# Designing a minibinder against phosphoglycerate dehydrogenase

The surface that this binder covers on phosphoglycerate dehydrogenase from Lactobacillaceae consists mostly of loops, with a few helical stretches, and mixes charged and nonpolar side chains. The binder is a 64-residue protein that meets it with two helices and adjoining loops.

Target sequence: MLLLSVKALTSENYELLSSYGIDVVTPDTITANQIADIMISYGWDNAIGEKILADPNAKLKWIQAQSAGVDYLPLSLLKARGITVTNASGLKALPIAQTVLSYILYFARGLNVYAMRKHWEPFTNQYLINELPVLIFGTGRIGKQIASHIKAFGGTVYGVNTSGRAVPGFDAVYPISNYQAGLAKARVVVDGLPGTADTADFFDTRFFEQVNQLFLFINIGRGTTLDQDALLSAIDDSRVKFAALDVTTPEPLPKNHPLFERHQILLTQHTSWGEHVNAGRTGGLFRLFEQNLTSFVNDGSFKQNVVNLDKGY

Starting design: MFVFSLEEQYRRLERRLARVEKQIAELEGKAARGEPYNEESLANYRKEAASIRRMMAEVAEKMA

Modelled complex:
């Protein structure tokens, strides 16, 4: 079985593929007589892809796209040939979820205090995750991954989505029109909302007037959903104890911005998606690919991220 | 989302635009006085203002 590695692979990835009997070629090593034998494309190169699709004897069965959107692929032709496309939807869900968990633990365990200590003085106002119920705005792939991490630590997690439809992994889900029912139970709020006209300044003065002793406000969605002056006021009047912001307006945030000047606020400069083995852009992509690899090798089936070739998503 | 009426979406965008335009004016004032300022921040505020204006136009069209 031949795999075209358009996106880079680590030595560990090569070892796993070798264990399945999968041989790897790259754009730099592929020969003309190998084009028709490619069964899996890991990433997509338009030039080589056109050669594969022009060959009537091509064996291509599976394309792992490097992006969530796949509008650059010839979807009708792929459908006609029975080729499956899996996309990169949720690529950053795992690293973002671990970043959210790190924000909660950083403040809950008093690491913000201990990081600044220059003498021996115990900090005794610590929390466990199960003492800090979490309300997540957005129950998509990122929200689900965060909920999974919270549950793994024995925590309580609530969600907010448009309809209030139940979502596996959440203890309860509230409609966006009545998020207040969930807010009343929460000590931690996570903003995972998309940036749209309807979500602009969703977290404003009126939102923060409804909180009483919120332990932590987290934004890993978009900076446009938050009125940053409203958050600063909420912190200064003790309605919100701490905040962690990966996203802000503007980006980059100006030097000496008030958000940098509050000890209650942790900023992570839009890096919540990062992973150590991210030889750039390919770190998490192989993890998504791997989720389908065993099923594909066994019976040609796919478990996740399958694109509906009629809809393009 | 169905949380806010179109009129309220427009008002929220309008308030946000006013805050962004205040920041633009501050940075443009520093530039005019020859004072140091972050050129990338000014460019990004201008991009945000343009995005907000596009959203406001779309909302206003839906209200018509």
């Amino acid at each position: 079985m031949l795999l075209l590695s358009v996106k880079a692979l680590t030595s560990e990835n090569y070892e796993l593929l070798s264990s399945y009997g999968i041989d790897v070629v790259t754009p730099d090593t592929i020969t003309a007589n190998q084009i028709a034998d490619i069964m899996i494309s890991y990433g997509w190169d338009n030039a080589i892809g056109e050669k594969i699709l022009a060959d009537p004897n091509a064996k291509l069965k599976w394309i792992q796209a490097q992006s969530a959107g796949v509008d650059y692929l010839p979807l009708s032709l792929l459908k006609a040939r029975g080729i499956t496309v899996t996309n990169a939807s949720g690529l950053k869900a795992l690293p973002i979820a671990q970043t959210v968990l790190s924000y909660i633990l950083y403040f809950a365990r008093g690491l913000n205090v201990y990081a600044m200590r220059k003498h021996w003085e115990p900090f005794t106002n610590q929390y466990l995750i199960n003492e800090l119920p979490v309300l997540i705005f957005g129950t998509g792939r990122i929200g689900k991954q965060i909920a999974s991490h919270i549950k793994a630590f024995g925590g309580t997690v609530y969600g907010v989505n448009t309809s209030g439809r139940a979502v596996p992994g959440f203890d309860a889900v509230y409609p966006i029109s009545n998020y207040q029912a969930g807010l009343a139970k929460a000590r931690v709020v996570v903003d995972g909302l998309p940036g749209t006209a309807d979500t602009a300044d969703f977290f404003d003065t009126r939102f923060f007037e409804q909180v009483n002793q919120l332990f932590l406000f987290i934004n890993i969605g978009r900076g446009t959903t938050l009125d940053q002056d409203a958050l600063l006021s909420a912190i200064d009047d003790s309605r919100v104890k701490f905040a962690a912001l990966d996203v802000t307006t503007p980006e980059p945030l100006p030097k000496n911005h008030p958000l940098f000047e509050r000890h209650q606020i942790l900023l992570t400069q839009h890096t919540s998606w990062g992973e150590h083995v991210n030889a750039g852009r390919t770190g998490g992509l192989f993890r998504l690919f791997e989720q389908n690899l065993t099923s594909f090798v066994n019976d040609g089936s796919f478990k996740q991220n399958v694109v509906n070739l009629d809809k393009g998503y | 989302m169905f949380v806010f009426s179109l009129e309220e979406q427009y008002r929220r965008l309008e308030r946000r635009l006013a805050r962004v335009e205040k920041q633009i004016a501050e940075l443009e004032g520093k530039a005019a006085r020859g004072e140091p300022y972050n050129e990338e921040s000014l460019a990004n505020y201008r991009k945000e203002a343009a995005s907000i204006r596009r959203m406001m136009a779309e909302v206003a069209e839906k209200m018509a």

All structures and effects on binding described here come from computer prediction, not from laboratory measurement. Each trial edits the working design, the best so far, and is compared with it.

## Trial 1: Ser41Gly

Binder Ser41, in the second helix, grazes target Pro252 and Pro254. Does Ser41Gly favour or disfavour binding?

Result: It is predicted to favour binding, and the edit is kept. Gly41 only brushes Pro254, while binder Arg19 settles against target Asp227. Removing the side chain may let the helix sit more comfortably beside this proline-rich loop.

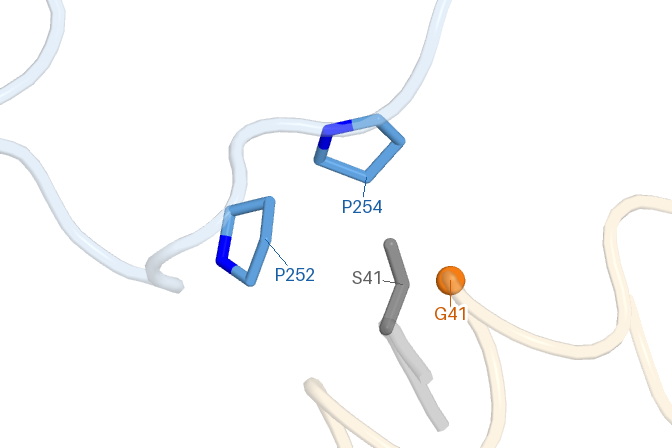
Ser41Gly beside target Pro252 and Pro254, with the old side chain in gray, the new residue in orange and target residues in blue. Throughout, dashed lines are the polar contacts of just the one model drawn; some don't hold up in repeat predictions, and the text doesn't count them.

## Trial 2: Glu48Tyr

Binder Glu48, further along the second helix, rests against target Thr249. How would Glu48Tyr change the binder's engagement with the target?

Result: It weakens predicted engagement, so Glu48 stays. Tyrosine still meets Thr249 but finds no new partner, and binder Arg19 loses its close fit against target Asp227. The bulky ring may shift the binder without offering anything in return.

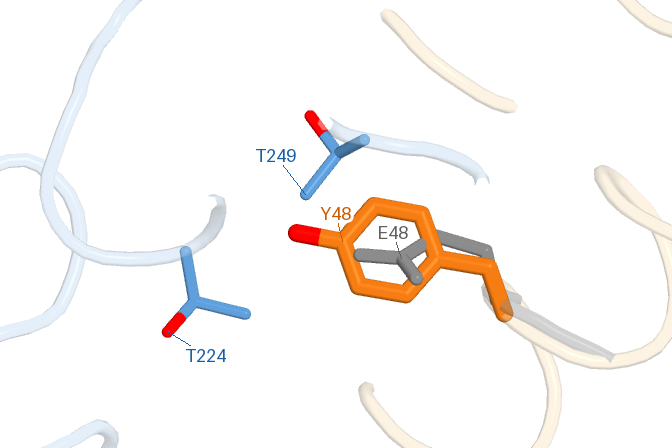
Glu48Tyr with target Thr224 and Thr249.

## Trial 3: Arg19Asn

Binder Arg19, in the first helix, forms salt bridges with target Asp201 and Asp227. Is binding diminished in the Arg19Asn variant?

Result: Yes, predicted binding is greatly diminished, and Arg19 stays. Asn19 makes no lasting target contact. Binder Leu13 gains contact with target Ala197, but binder Tyr45 loses target Pro254. A short, neutral amide probably lacks both the reach and the charge that these aspartates call for.

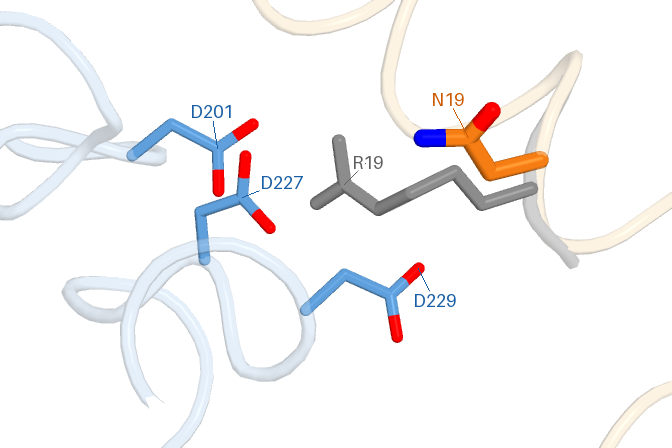
Arg19Asn with target Asp201, Asp227 and Asp229.

## Trial 4: Arg19Lys

Binder Arg19 also lies closely against target Asp227 as it bridges to Asp201. Does Arg19Lys, which retains the positive charge, favour or disfavour binding?

Result: It disfavours binding in the model and is dropped. Lys19 pairs with target Asp227 and Asp229, giving up Asp201. Binder Arg16 also loses its close fit against Asp201, although binder Leu13 gains target Ala197. Charge alone seems insufficient: arginine's broad guanidinium group probably spans Asp201 and Asp227 better than lysine's amine can.

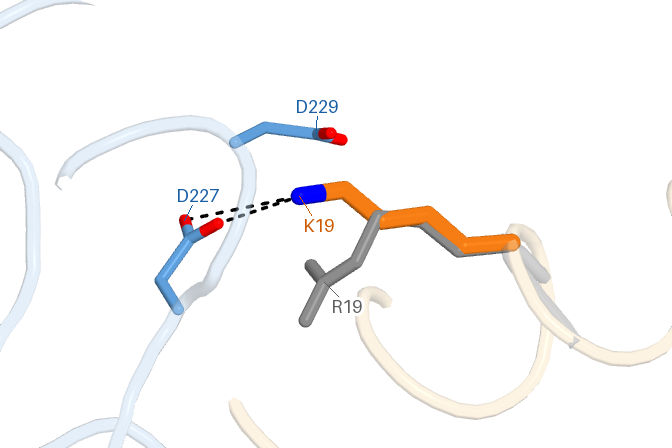
Arg19Lys with target Asp227 and Asp229, the old binder superimposed on the new pose.

## Trial 5: Gln9Lys

Binder Gln9, in the first helix, nestles against target Ala197 and Asp198 and hydrogen-bonds to the latter. How would Gln9Lys change engagement?

Result: It sharply weakens predicted engagement, and Gln9 stays. The variant cannot be placed reliably on the target, so there are no new contacts to interpret. Lysine might seem a natural partner for aspartate, but the fit and hydrogen bonding of the amide may matter more here.

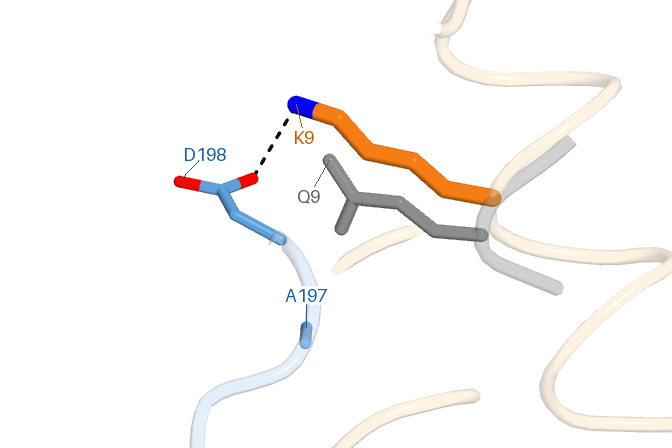
Gln9Lys with target Ala197 and Asp198.

## Trial 6: Asn38Leu

Binder Asn38, in the loop between the helices, lightly contacts target Pro254 and Lys255. Is binding diminished in the Asn38Leu variant?

Result: No, predicted binding is about the same, and the working design keeps Asn38. Leucine finds no steady partner, which suggests that the asparagine's glancing contacts contribute little.

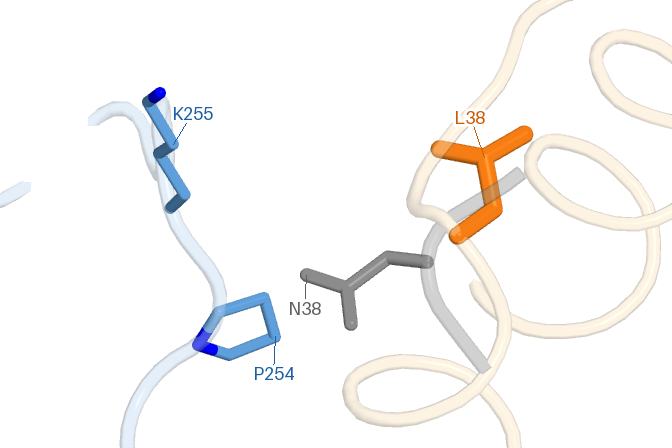
Asn38Leu with target Pro254 and Lys255.

## Trial 7: Tyr45Thr and Glu48Asp

In the binder's second helix, Tyr45 lies across target Pro250 and Pro254, and Glu48 meets target Thr249. Do Tyr45Thr and Glu48Asp together favour or disfavour binding?

Result: They are predicted to disfavour it strongly, and neither is kept. No dependable arrangement of the complex emerges. Aromatic rings often stack well on prolines, so losing tyrosine is a plausible cause, but its effect cannot be separated from that of shortening Glu48.

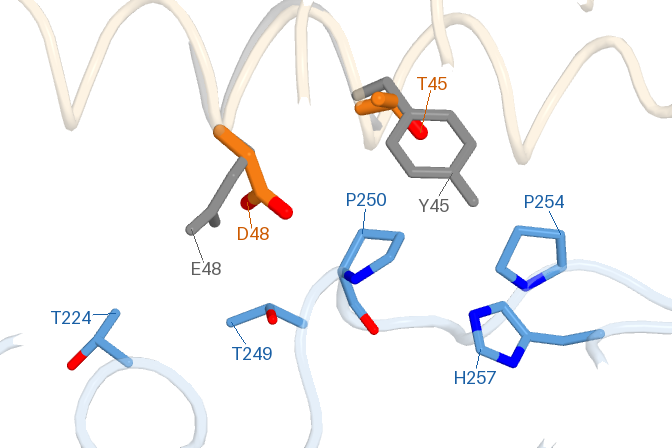
Tyr45Thr and Glu48Asp with target Thr224, Thr249, Pro250, Pro254 and His257.

## Trial 8: Val3Tyr and Arg19His

Binder Val3, in the N-terminal loop, touches target Ile176, Asp198 and Phe202, and its backbone hydrogen-bonds to Asp198. Binder Arg19 bridges target Asp201 and Asp227. How would Val3Tyr with Arg19His change engagement?

Result: The pair weakens modelled engagement and is dropped. Tyr3 keeps Ile176, Phe202 and the backbone bond, but leans on target Ser177 in place of Asp198. Binder Asn38 gains firmer contact with target Pro254, while His19 merely skims target Asp229. The lost salt bridges are a likely cause, given the other Arg19 replacements, though Val3Tyr's own effect is unknown.

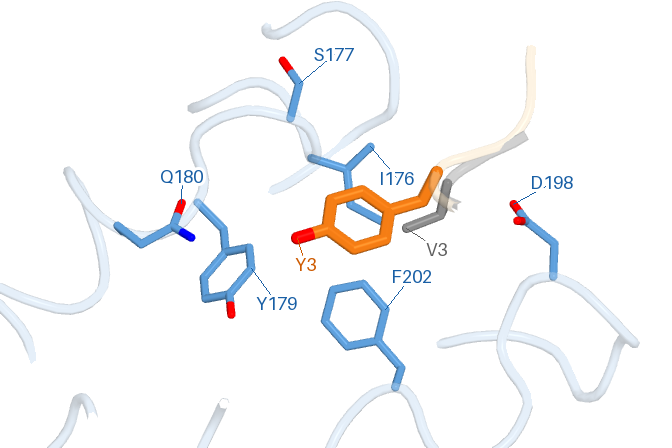
Val3Tyr with target Ile176, Ser177, Tyr179, Gln180, Asp198 and Phe202.

## Trial 9: Asn38Asp

The binder's loop residue Asn38 makes only glancing contact with target Pro254 and Lys255. Is binding diminished in the Asn38Asp variant?

Result: No; predicted binding is enhanced, and Asp38 joins the working design. It hydrogen-bonds to the backbone of Lys255. A carboxylate is a strong hydrogen-bond acceptor and may secure the loop where asparagine and leucine do not. The lysine's charge could help, although no salt bridge appears.

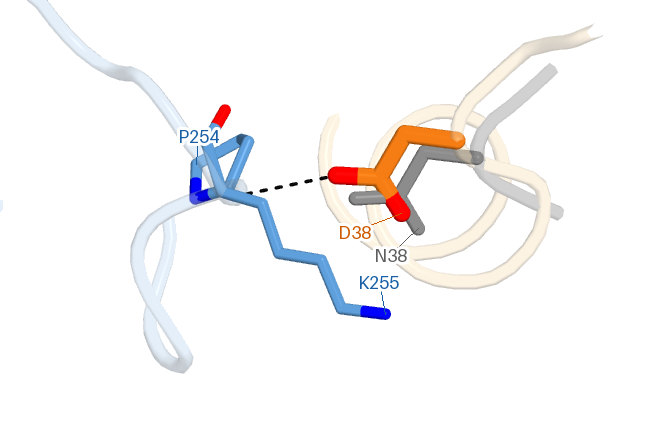
Asn38Asp with target Pro254 and Lys255.

## Trial 10: Gly41Thr

Binder Gly41, in the second helix, just brushes target Pro254. Does Gly41Thr favour or disfavour binding?

Result: It disfavours computed binding, so Gly41 stays. Threonine presses on Pro254, and binder Glu8 gains a salt bridge with target Arg206. However, binder Asp38 loses its bond to target Lys255, and binder Asn44 loses both its contact with target Pro250 and its bond to the Pro252 backbone. Since glycine outperforms serine too, a side chain here probably holds its neighbours away from the target.

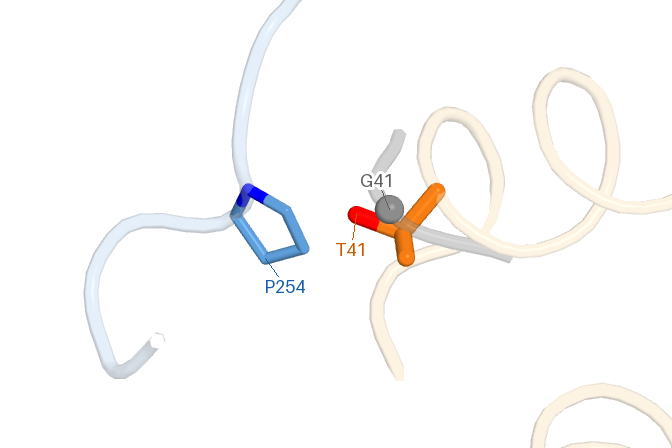
Gly41Thr with target Pro254.

## Trial 11: Phe4Asn and Tyr45Leu

Binder Phe4, in the N-terminal loop, rests on target Phe202 and hydrogen-bonds through its backbone to target Asp198. Binder Tyr45 covers target Pro250 and Pro254. How would Phe4Asn with Tyr45Leu change engagement?

Result: Engagement is expected to weaken greatly, and both edits are discarded. The binder's position on the target becomes uncertain. Removing both rings may loosen separate anchors at once, but neither edit can be singled out.

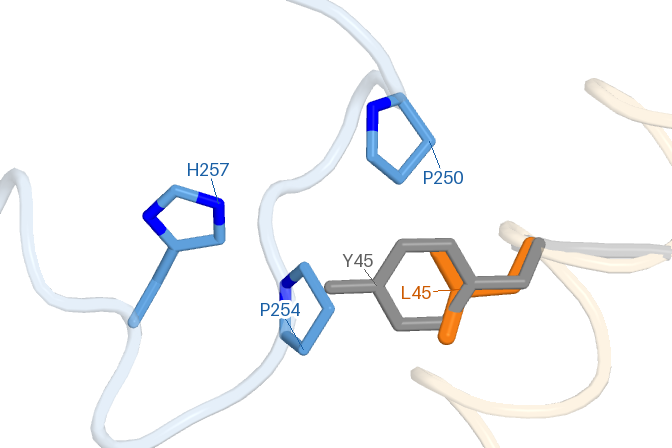
Tyr45Leu with target Pro250, Pro254 and His257.

## Trial 12: Phe2Gln and Ile52Thr

Binder Phe2, in the N-terminal loop, scarcely reaches target Asp198, and binder Ile52, in the second helix, has no consistent target contact. Is binding diminished in the variant carrying Phe2Gln and Ile52Thr?

Result: No; it is enhanced in the prediction, and both edits are kept. Gln2 still only grazes Asp198, and Thr52 gains no partner. Both edits make hydrophobic positions polar, but the contacts do not explain the gain or show which edit produces it.

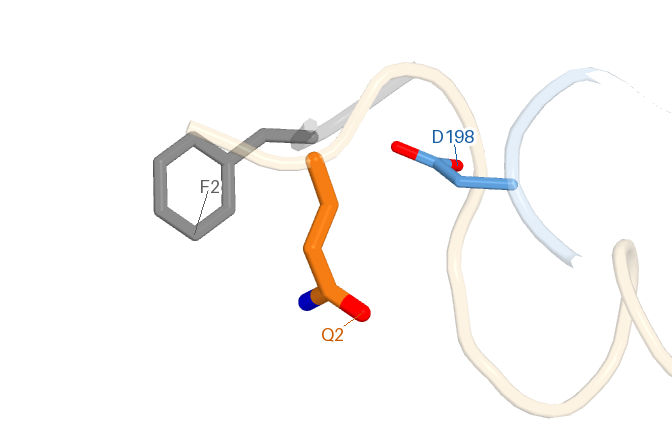
Phe2Gln with target Asp198.

## Trial 13: Glu8Asp

Binder Glu8, in the first helix, forms a salt bridge with target Arg206. Does Glu8Asp favour or disfavour binding?

Result: It does neither to any clear degree in the model, and Glu8 stays. The shorter aspartate loses steady contact with the target. The bridge therefore seems to add little, as is common for ion pairs exposed to water.

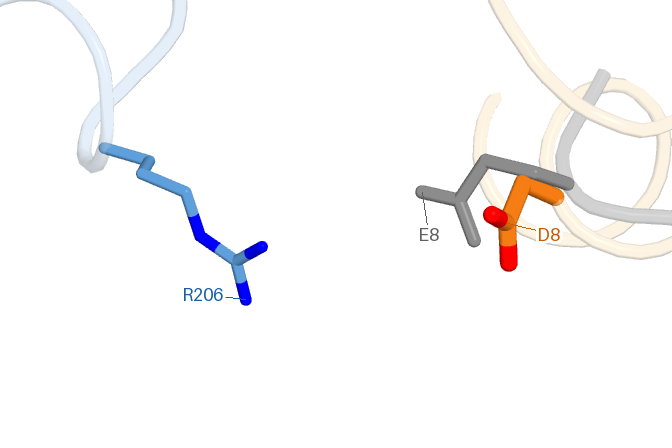
Glu8Asp with target Arg206.

## Trial 14: Phe4Ile

Binder Phe4 meets target Phe202 with its side chain and target Asp198 with its backbone. How would Phe4Ile change engagement?

Result: It weakens predicted engagement, so Phe4 stays. Ile4 keeps the backbone bond but loses Phe202. Binder Arg12 and Arg16 lose their bonds to the target backbone at Asp201 and Gly223, respectively, and binder Met55 leaves target Ala197, though binder Asp38 gains closer contact with target Lys255. The ring may help seat the whole binder in a way that a branched aliphatic side chain cannot.

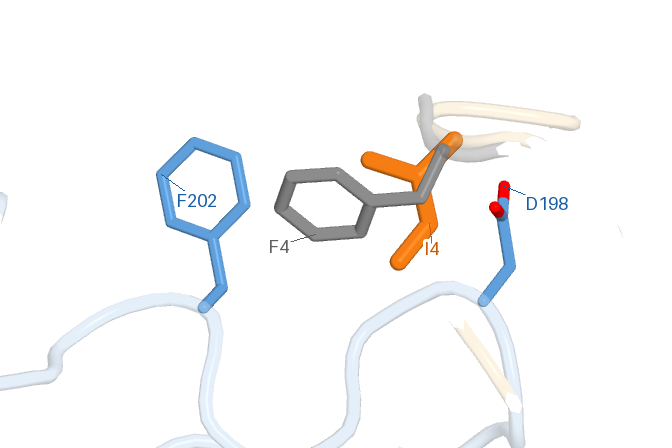
Phe4Ile with target Asp198 and Phe202.

## Trial 15: Phe4Val and Tyr45Asn

Binder Phe4 lies against target Phe202, and binder Tyr45 against target Pro250 and Pro254. Is binding diminished in the variant carrying Phe4Val and Tyr45Asn?

Result: Yes, computed binding is greatly diminished, and neither edit is kept. Val4 retains only the backbone bond to target Asp198, and Asn45 only Pro250. Binder Arg12 and Arg16 again lose their bonds to the target backbone at Asp201 and Gly223, and Arg12 loses its salt bridge with target Asp204. Both missing rings may contribute, in unknown shares.

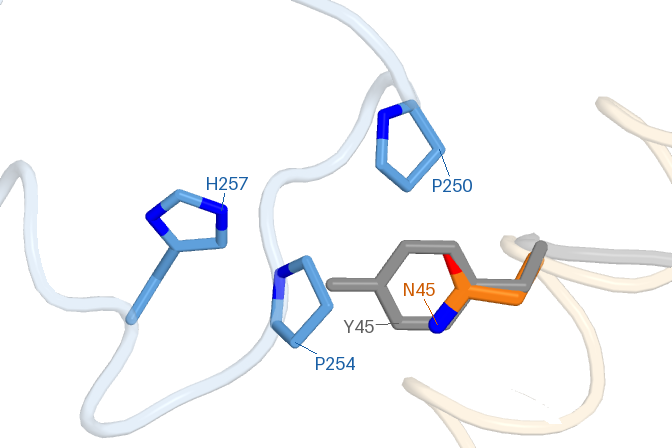
Tyr45Asn with target Pro250, Pro254 and His257.

## The final design

The best design comes from trial 12 and carries Phe2Gln, Asn38Asp, Ser41Gly and Ile52Thr. It is predicted to bind far better than the starting design, and its interface is modelled with confidence.

Final sequence: MQVFSLEEQYRRLERRLARVEKQIAELEGKAARGEPYDEEGLANYRKEAASTRRMMAEVAEKMA

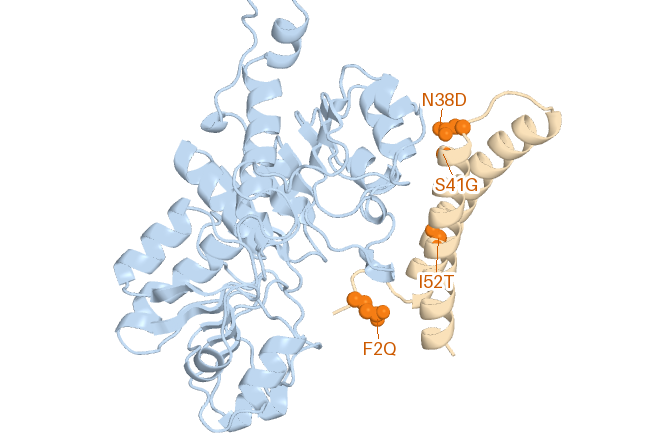
The whole final complex, with the target in pale blue, the binder in pale orange and side chains that differ from the start as orange spheres.

## What this target wants from a binder

At the target's acidic patch, the predictions favour arginine at binder position 19, spanning target Asp201 and Asp227. Binder Arg12 and Arg16 add salt bridges and bonds to the target backbone, though no trial edits them. Beside target Asp198, glutamine is strongly preferred to lysine at binder position 9, so a nearby acid does not always call for a positive charge.

On either side, the predictions favour aromatic rings: binder Phe4 against target Phe202, and binder Tyr45 against target Pro250 and Pro254. The case for Tyr45 is less direct, because it changes only alongside other residues. Along the target's proline-rich loop, they favour glycine at binder position 41 and aspartate at 38, which bonds to the backbone of target Lys255. Polar residues at binder positions 2 and 52 are favoured as a pair, while position 8 accepts either acidic residue.

The predictions argue against replacing the binder's Arg19, removing its interface rings, or adding bulk at positions 41 and 48. A new contact is worth having only if it outweighs those it disturbs.